Student: The target is the CRISPR-associated endonuclease Cas2 from Succinimonas amylolytica. Its site mixes greasy and aromatic side chains with charged ones, so how does a small helical binder cover the former while accommodating the latter?

The target sequence: MNQYVPKNDNNCVYALVIYDIQSDKLRDKFAKMMEGFGYRVQFSAFEVFLPARKFNDLLKQIPKNMDLNRDSVRVYVLRADGKFIFFGQNVRIEKDSLIIL

The starting minibinder, 67 residues long: MSYRAKILVNLVKLFSENEPTPKQFFTLLEVALRRWEIWYKEAKTEEEKKSLEKALRIMEEIAKRMQ

Modelled complex:
Amino acid sequence: MNQYVPKNDNNCVYALVIYDIQSDKLRDKFAKMMEGFGYRVQFSAFEVFLPARKFNDLLKQIPKNMDLNRDSVRVYVLRADGKFIFFGQNVRIEKDSLIIL
Amino acid sequence: MSYRAKILVNLVKLFSENEPTPKQFFTLLEVALRRWEIWYKEAKTEEEKKSLEKALRIMEEIAKRMQ
């Protein structure tokens, strides 16, 4: 038997969430929300390993727990062909045409 | 390259292409290097170790360009 293999590999997501949240209070709130989904791996970074449904829940919660005008959150799906999912300020101010893929 | 090595290179490359602040980039680089170290210690074949060493060199080159 292989090491750990989720029952339905197509439904599970391994991802890294990196955030830069300006307010200390909101940053603590964001971190507490993330503790319900995954594990802290650095001061401003969590890893998650979630069924697809729970991963979609996380994506809905992220913008509710940040200031979209001042903060940034980047979600990187950890696959060889993985992509970023981006929330927040850097897309709007620094690069009007930036596409997160 | 091995699957894990590709993940690390792709992570750093995609992040760098999205114009992170220096703080954001160093946060990611620290995470990637910690994960690299774990995966290097877990590697069971010389082929995988060599792939991870190549991934490290690529990550270093990307980081150098971000400086």

Tutor: It lays two helices and their connecting loop against the target's strands and loops. Every structure and outcome here is a computer prediction, with no laboratory measurement behind it. Each variant is compared with the reference, the best design so far.

Student: What happens with binder glutamate 19 to serine, in the loop, plus valine 31 to asparagine, in helix 2?

Tutor: Glu19 forms a salt bridge with target Lys95, while Val31 rests on target Leu16, Val41 and Gln42. The variant is expected to be a weaker binder. It has no reliable pose; losing a charge pair or burying a polar amide could be responsible.

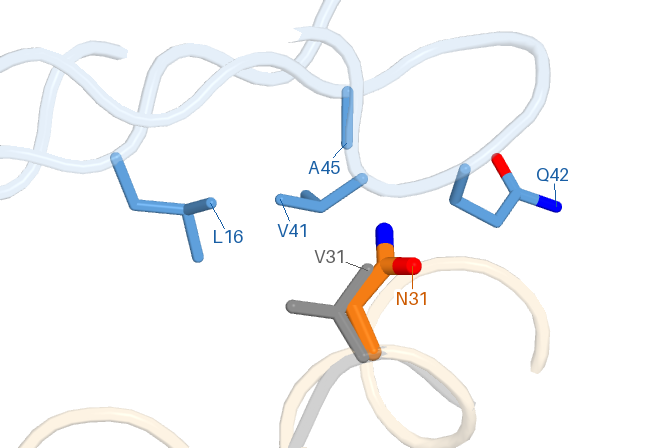
Valine 31 to asparagine, overlaid on the reference pose near target Leu16, Val41 and Gln42, with the old side chain gray, the new orange and target residues blue. These views use one predicted model apiece and draw its polar contacts as dashes; only those that persist from model to model count as bonds in the text.

Student: And threonine 27 to aspartate?

Tutor: In helix 2, Thr27 lies against target Ile18. We expect a much stronger binder, and this becomes the reference. Asp27 makes a backbone hydrogen bond with target Gln42, and binder Glu19 gains a salt bridge to target Arg74. The benefit may come from the interface resettling, since several helix 1 contacts also change.

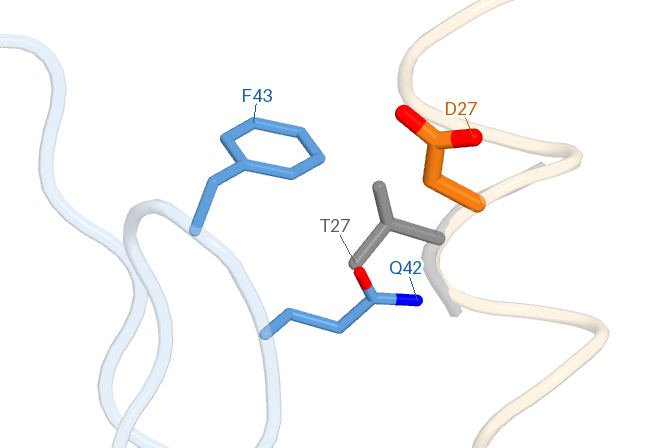
Threonine 27 to aspartate beside target Gln42 and Phe43, with the old binder overlaid on the new pose.

Student: What about glutamate 17 to arginine?

Tutor: Glu17, in helix 1, only grazes target Arg92. The prediction is a much weaker binder. Arg17 lies against target Glu94, which does not explain the drop.

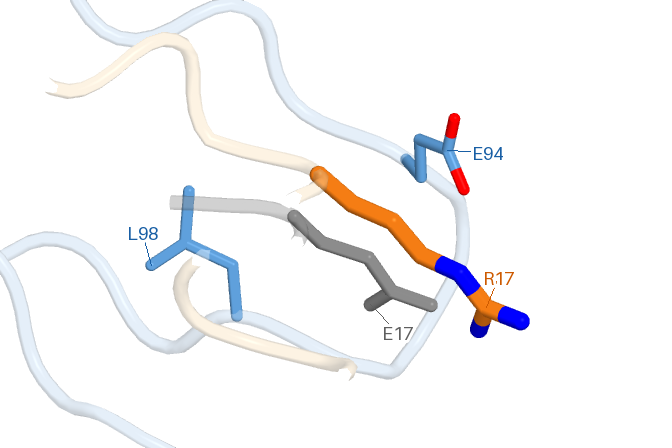
Glutamate 17 to arginine, with target Glu94 and Leu98.

Student: Phenylalanine 15 to methionine, with proline 20 to lysine?

Tutor: Phe15, in helix 1, contacts target Leu16 and Tyr76; Pro20, in the loop, brushes target Arg74. Together they are expected to make a stronger binder, and both are carried forward. Met15 keeps the Tyr76 contact, while Lys20 sits near the similarly charged target Arg92. Methionine's flexibility or a freer loop might help, but neither substitution is isolated.

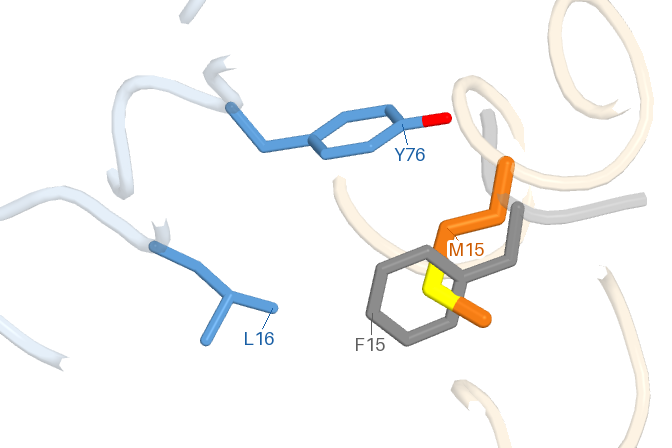
Phenylalanine 15 to methionine, with target Leu16 and Tyr76.

Student: Suppose we combine isoleucine 7 to leucine and lysine 20 to leucine.

Tutor: Ile7, in helix 1, nestles against target Leu78 and Arg79, and Lys20 neighbors target Arg92. A much weaker binder is expected, with no dependable pose. Isoleucine's branching may matter, or the loop may resist a greasy residue.

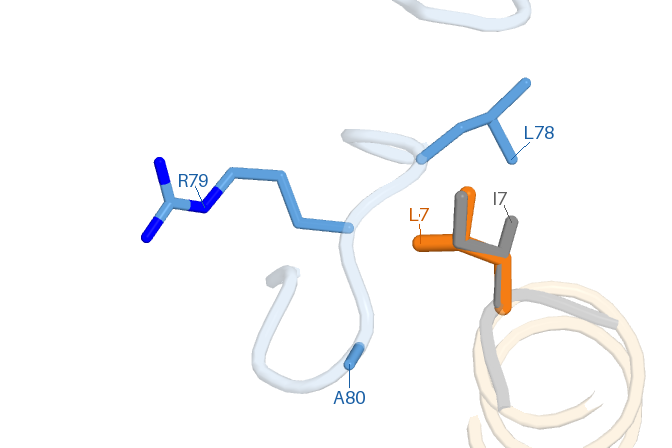
Isoleucine 7 to leucine, overlaid on the reference pose near target Leu78 and Arg79.

Student: How does leucine 14 to phenylalanine fare?

Tutor: Leu14, in helix 1, meets target Tyr76 and Lys83. This variant is expected to bind much more weakly. The ring keeps both and adds target Gly82, Phe84 and Ser97, but binder Asn10 leaves target Ala80. Perhaps the bulk disturbs the helix's seating; extra contacts need not mean a better fit.

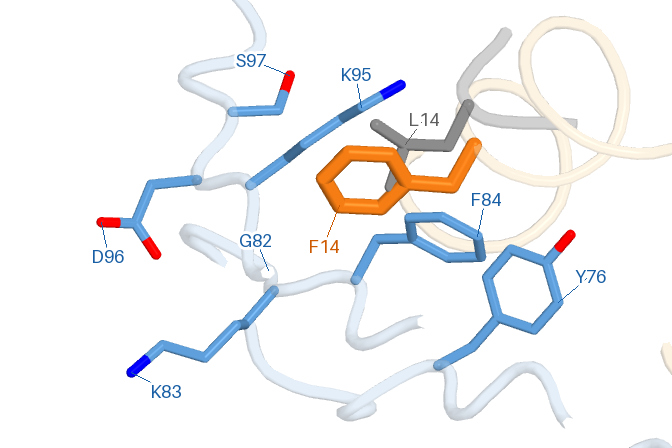
Leucine 14 to phenylalanine, with target Tyr76, Gly82, Lys83 and Phe84.

Student: Asparagine 18 to aspartate?

Tutor: Asn18, at the end of helix 1, leans on target Phe84. We expect a much weaker binder, and no trustworthy pose emerges. The shape hardly changes, so a negative charge beside that ring is the likely problem.

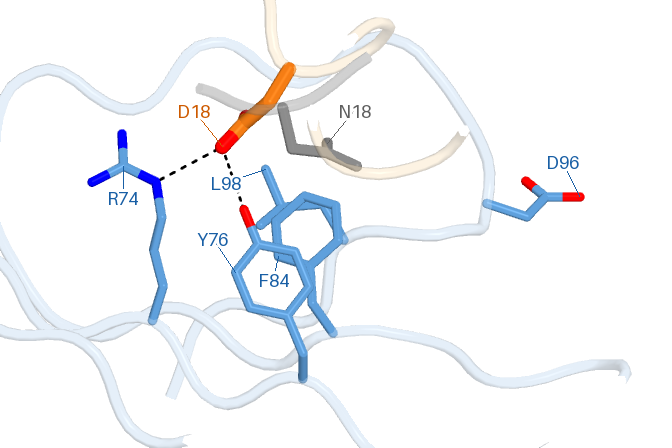
Asparagine 18 to aspartate, with target Arg74, Tyr76 and Phe84.

Student: What of tyrosine 3 to leucine plus glutamate 19 to tyrosine?

Tutor: Tyr3, early in helix 1, covers target Ala80. Glu19 pairs with target Arg74, and both touches and hydrogen-bonds to target Tyr76. The expected result is a much weaker binder. Leu3 still reaches Ala80, but Tyr19 merely skims Arg74, suggesting that the lost carboxylate matters.

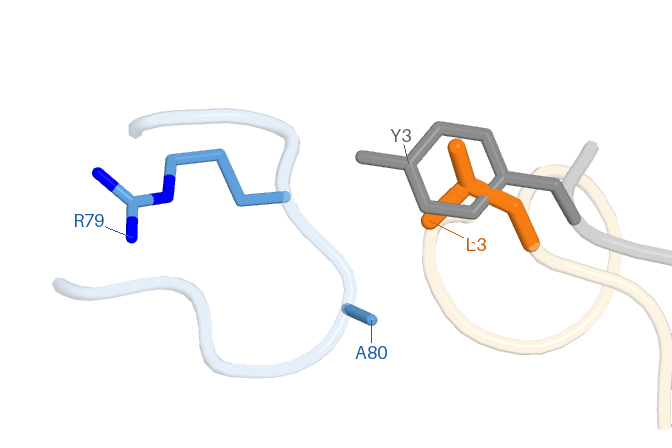
Tyrosine 3 to leucine, with target Arg79 and Ala80.

Student: And asparagine 18 to phenylalanine with leucine 28 to aspartate?

Tutor: Asn18 touches target Phe84, and Leu28, in helix 2, touches target Ile18. This pair is expected to bind far more weakly. Its placement is uncertain. The ring may crowd the interface, or aspartate may bury a charge against Ile18.

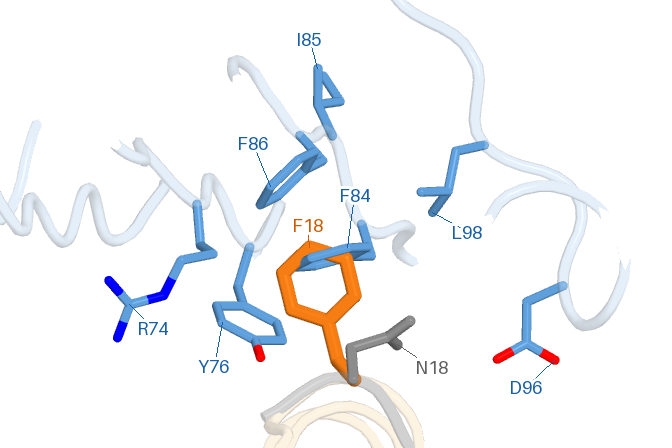
Asparagine 18 to phenylalanine, overlaid on the reference pose near target Arg74, Tyr76 and Phe84.

Student: Glutamate 17 to arginine again, with leucine 28 to phenylalanine?

Tutor: Glu17 now has no lasting target contact, while Leu28 sits on target Ile18. A much weaker binder is predicted, without a settled pose. Arg17 already fares badly alone, so we cannot judge Phe28.

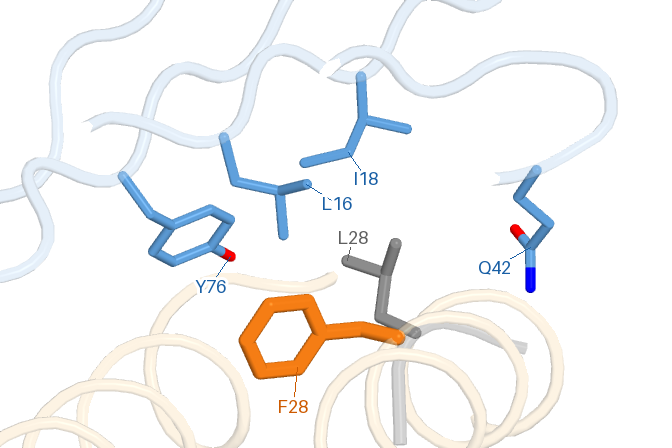
Leucine 28 to phenylalanine, overlaid on the reference pose near target Leu16 and Ile18.

Student: How about glutamate 19 to arginine and arginine 35 to lysine?

Tutor: Glu19 holds target Arg74 and Tyr76. Arg35, in helix 2, hydrogen-bonds to target Tyr14 and Tyr39 and forms a salt bridge with target Glu47. Expect a much weaker binder. Lys35 keeps Tyr14 and Glu47, whereas Arg19 finds no stable partner. Reversing the charge near Arg74 is plausibly the larger cost.

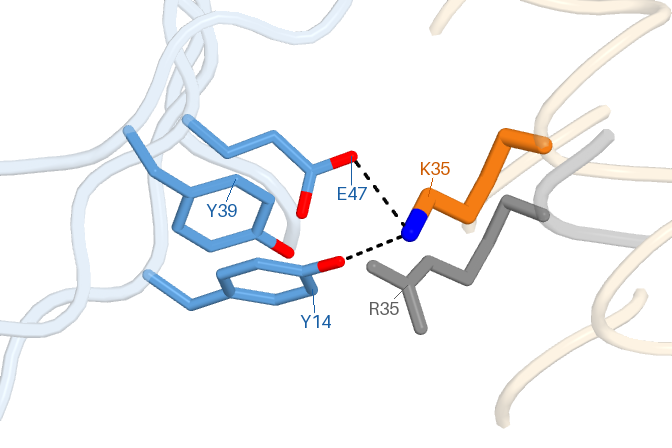
Arginine 35 to lysine, with target Tyr14, Tyr39 and Glu47.

Student: Glutamine 24 to methionine, alongside valine 31 to leucine?

Tutor: In helix 2, Gln24 brushes target Asp20 and Arg74, and Val31 contacts target Leu16 and Gln42. Binding is expected to be about the same, so the reference stays. Met24 remains peripheral, and Leu31 adds target Val41, though binder Asp27 and Arg35 each lose a hydrogen bond. Position 31 apparently has room for a larger aliphatic group.

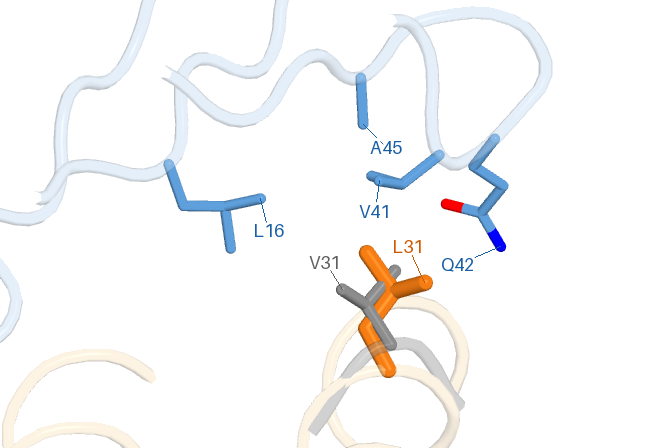
Valine 31 to leucine, with target Leu16, Val41 and Gln42.

Student: What about tyrosine 3 to glutamine with arginine 34 to phenylalanine?

Tutor: Tyr3 lies on target Ala80, and Arg34, in helix 2, hydrogen-bonds to the backbone of target Val41. The variant is expected to be a weaker binder. Gln3 hardly reaches Ala80, and Phe34, whose ring cannot donate that bond, loses contact. Either loss could contribute.

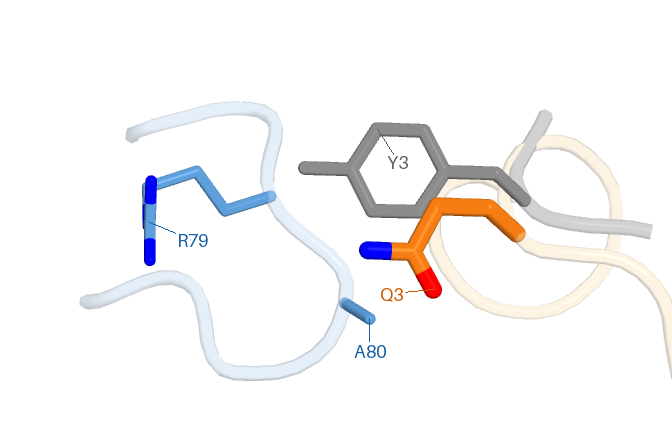
Tyrosine 3 to glutamine, with target Arg79 and Ala80.

Student: And glutamate 19 to phenylalanine?

Tutor: Glu19 links target Arg74 and Tyr76. We expect a far weaker binder. Phe19 holds neither, and the pose shifts. This single substitution suggests that the carboxylate anchors the loop, which fits the other variants at this position.

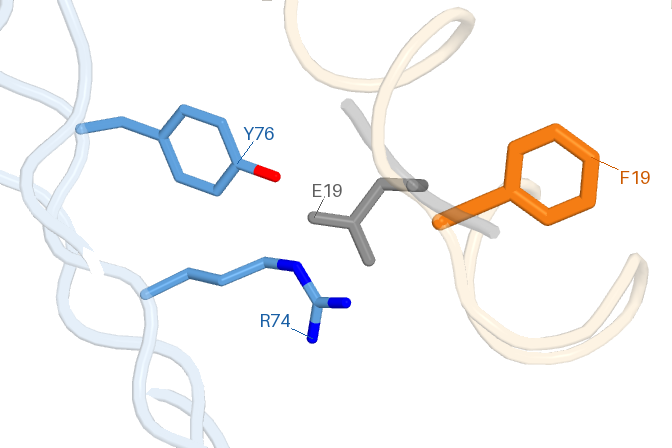
Glutamate 19 to phenylalanine, with target Arg74 and Tyr76.

Student: Tyrosine 3 to valine, plus lysine 6 to tyrosine?

Tutor: Both helix 1 residues press on target Ala80. The combination is expected to bind much more weakly, and it has no convincing pose. Valine may be too short, or the new ring may fit poorly against that target loop.

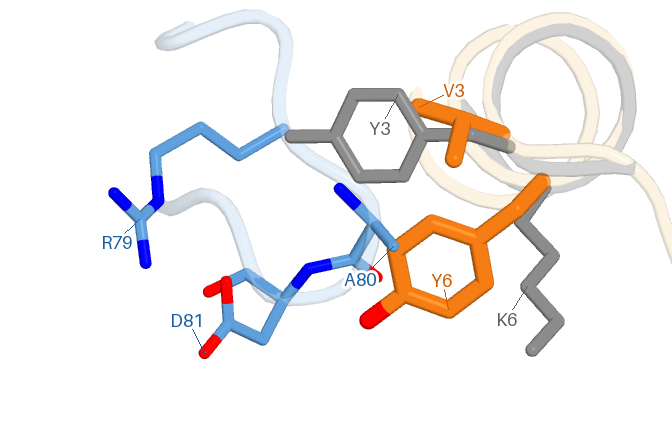
Tyrosine 3 to valine and lysine 6 to tyrosine, overlaid on the reference pose near target Arg79, Ala80 and Asp81.

Student: What does glutamate 17 to tyrosine do?

Tutor: Glu17 has no consistent target partner. Expected binding is essentially unchanged, and the reference stands. Tyr17 also stays clear of the target, so arginine's penalty probably reflects something about arginine, perhaps its charge, rather than a need for glutamate.

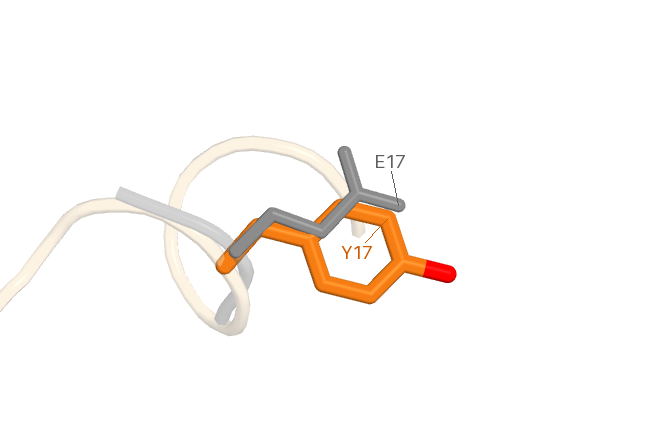
Glutamate 17 to tyrosine, with no target residue near enough to draw.

Student: And isoleucine 7 to histidine with leucine 11 to lysine?

Tutor: Ile7 contacts target Leu78 and Arg79; Leu11, one helical turn along, contacts target Tyr76 and Leu78. A much weaker binder is expected. No reliable pose appears, probably because polar groups replace the greasy surface covering Leu78.

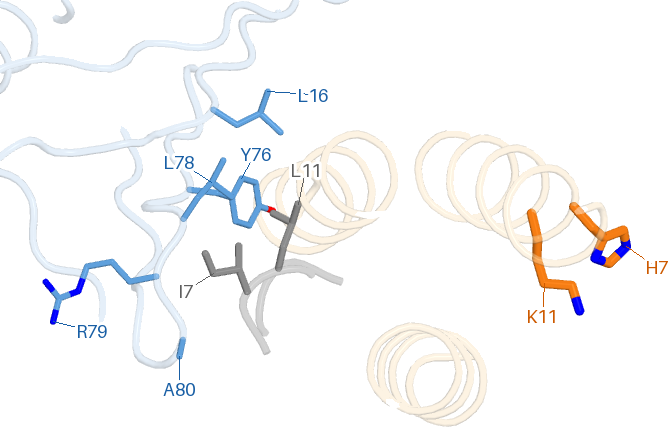
Isoleucine 7 to histidine and leucine 11 to lysine, overlaid on the reference pose near target Tyr76, Leu78 and Arg79.

Student: Which design comes out best overall?

Tutor: The one combining threonine 27 to aspartate, phenylalanine 15 to methionine and proline 20 to lysine. Its predicted interface is confident, and it is expected to be a much stronger binder than the start.

Its sequence: MSYRAKILVNLVKLMSENEKTPKQFFDLLEVALRRWEIWYKEAKTEEEKKSLEKALRIMEEIAKRMQ

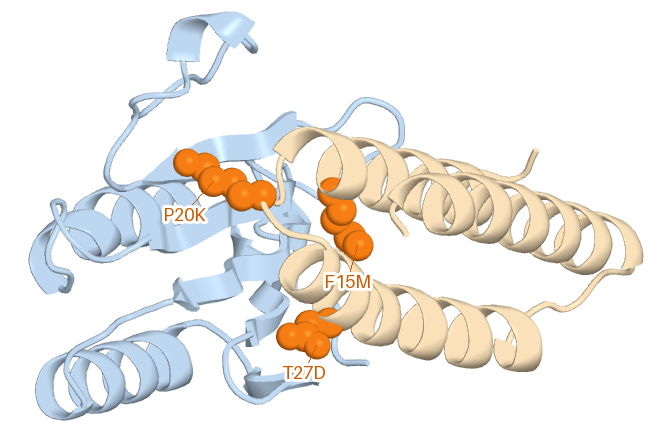
The final complex, with the target pale blue, the binder pale orange and side chains that differ from the start as orange spheres.

Student: So what does this target want from a binder?

Tutor: The predictions favor a nonpolar helix 1 face, with binder Ile7, Leu11, Leu14 and Met15 covering target Tyr76 and Leu78, Tyr3 and Lys6 against target Ala80, and neutral Asn18 beside target Phe84. In the loop, they favor Glu19's carboxylate for target Arg74 and Tyr76.

On helix 2, they favor Asp27 near target Gln42, aliphatic side chains at 28 and 31 for target Ile18 and Leu16, and arginines at 34 and 35 for the target's Val41 backbone and Glu47. Many of these preferences rest on paired substitutions and remain tentative. The clearest things to avoid are phenylalanine at binder position 14, arginine at 17, aspartate at 18 and loss of the carboxylate at 19.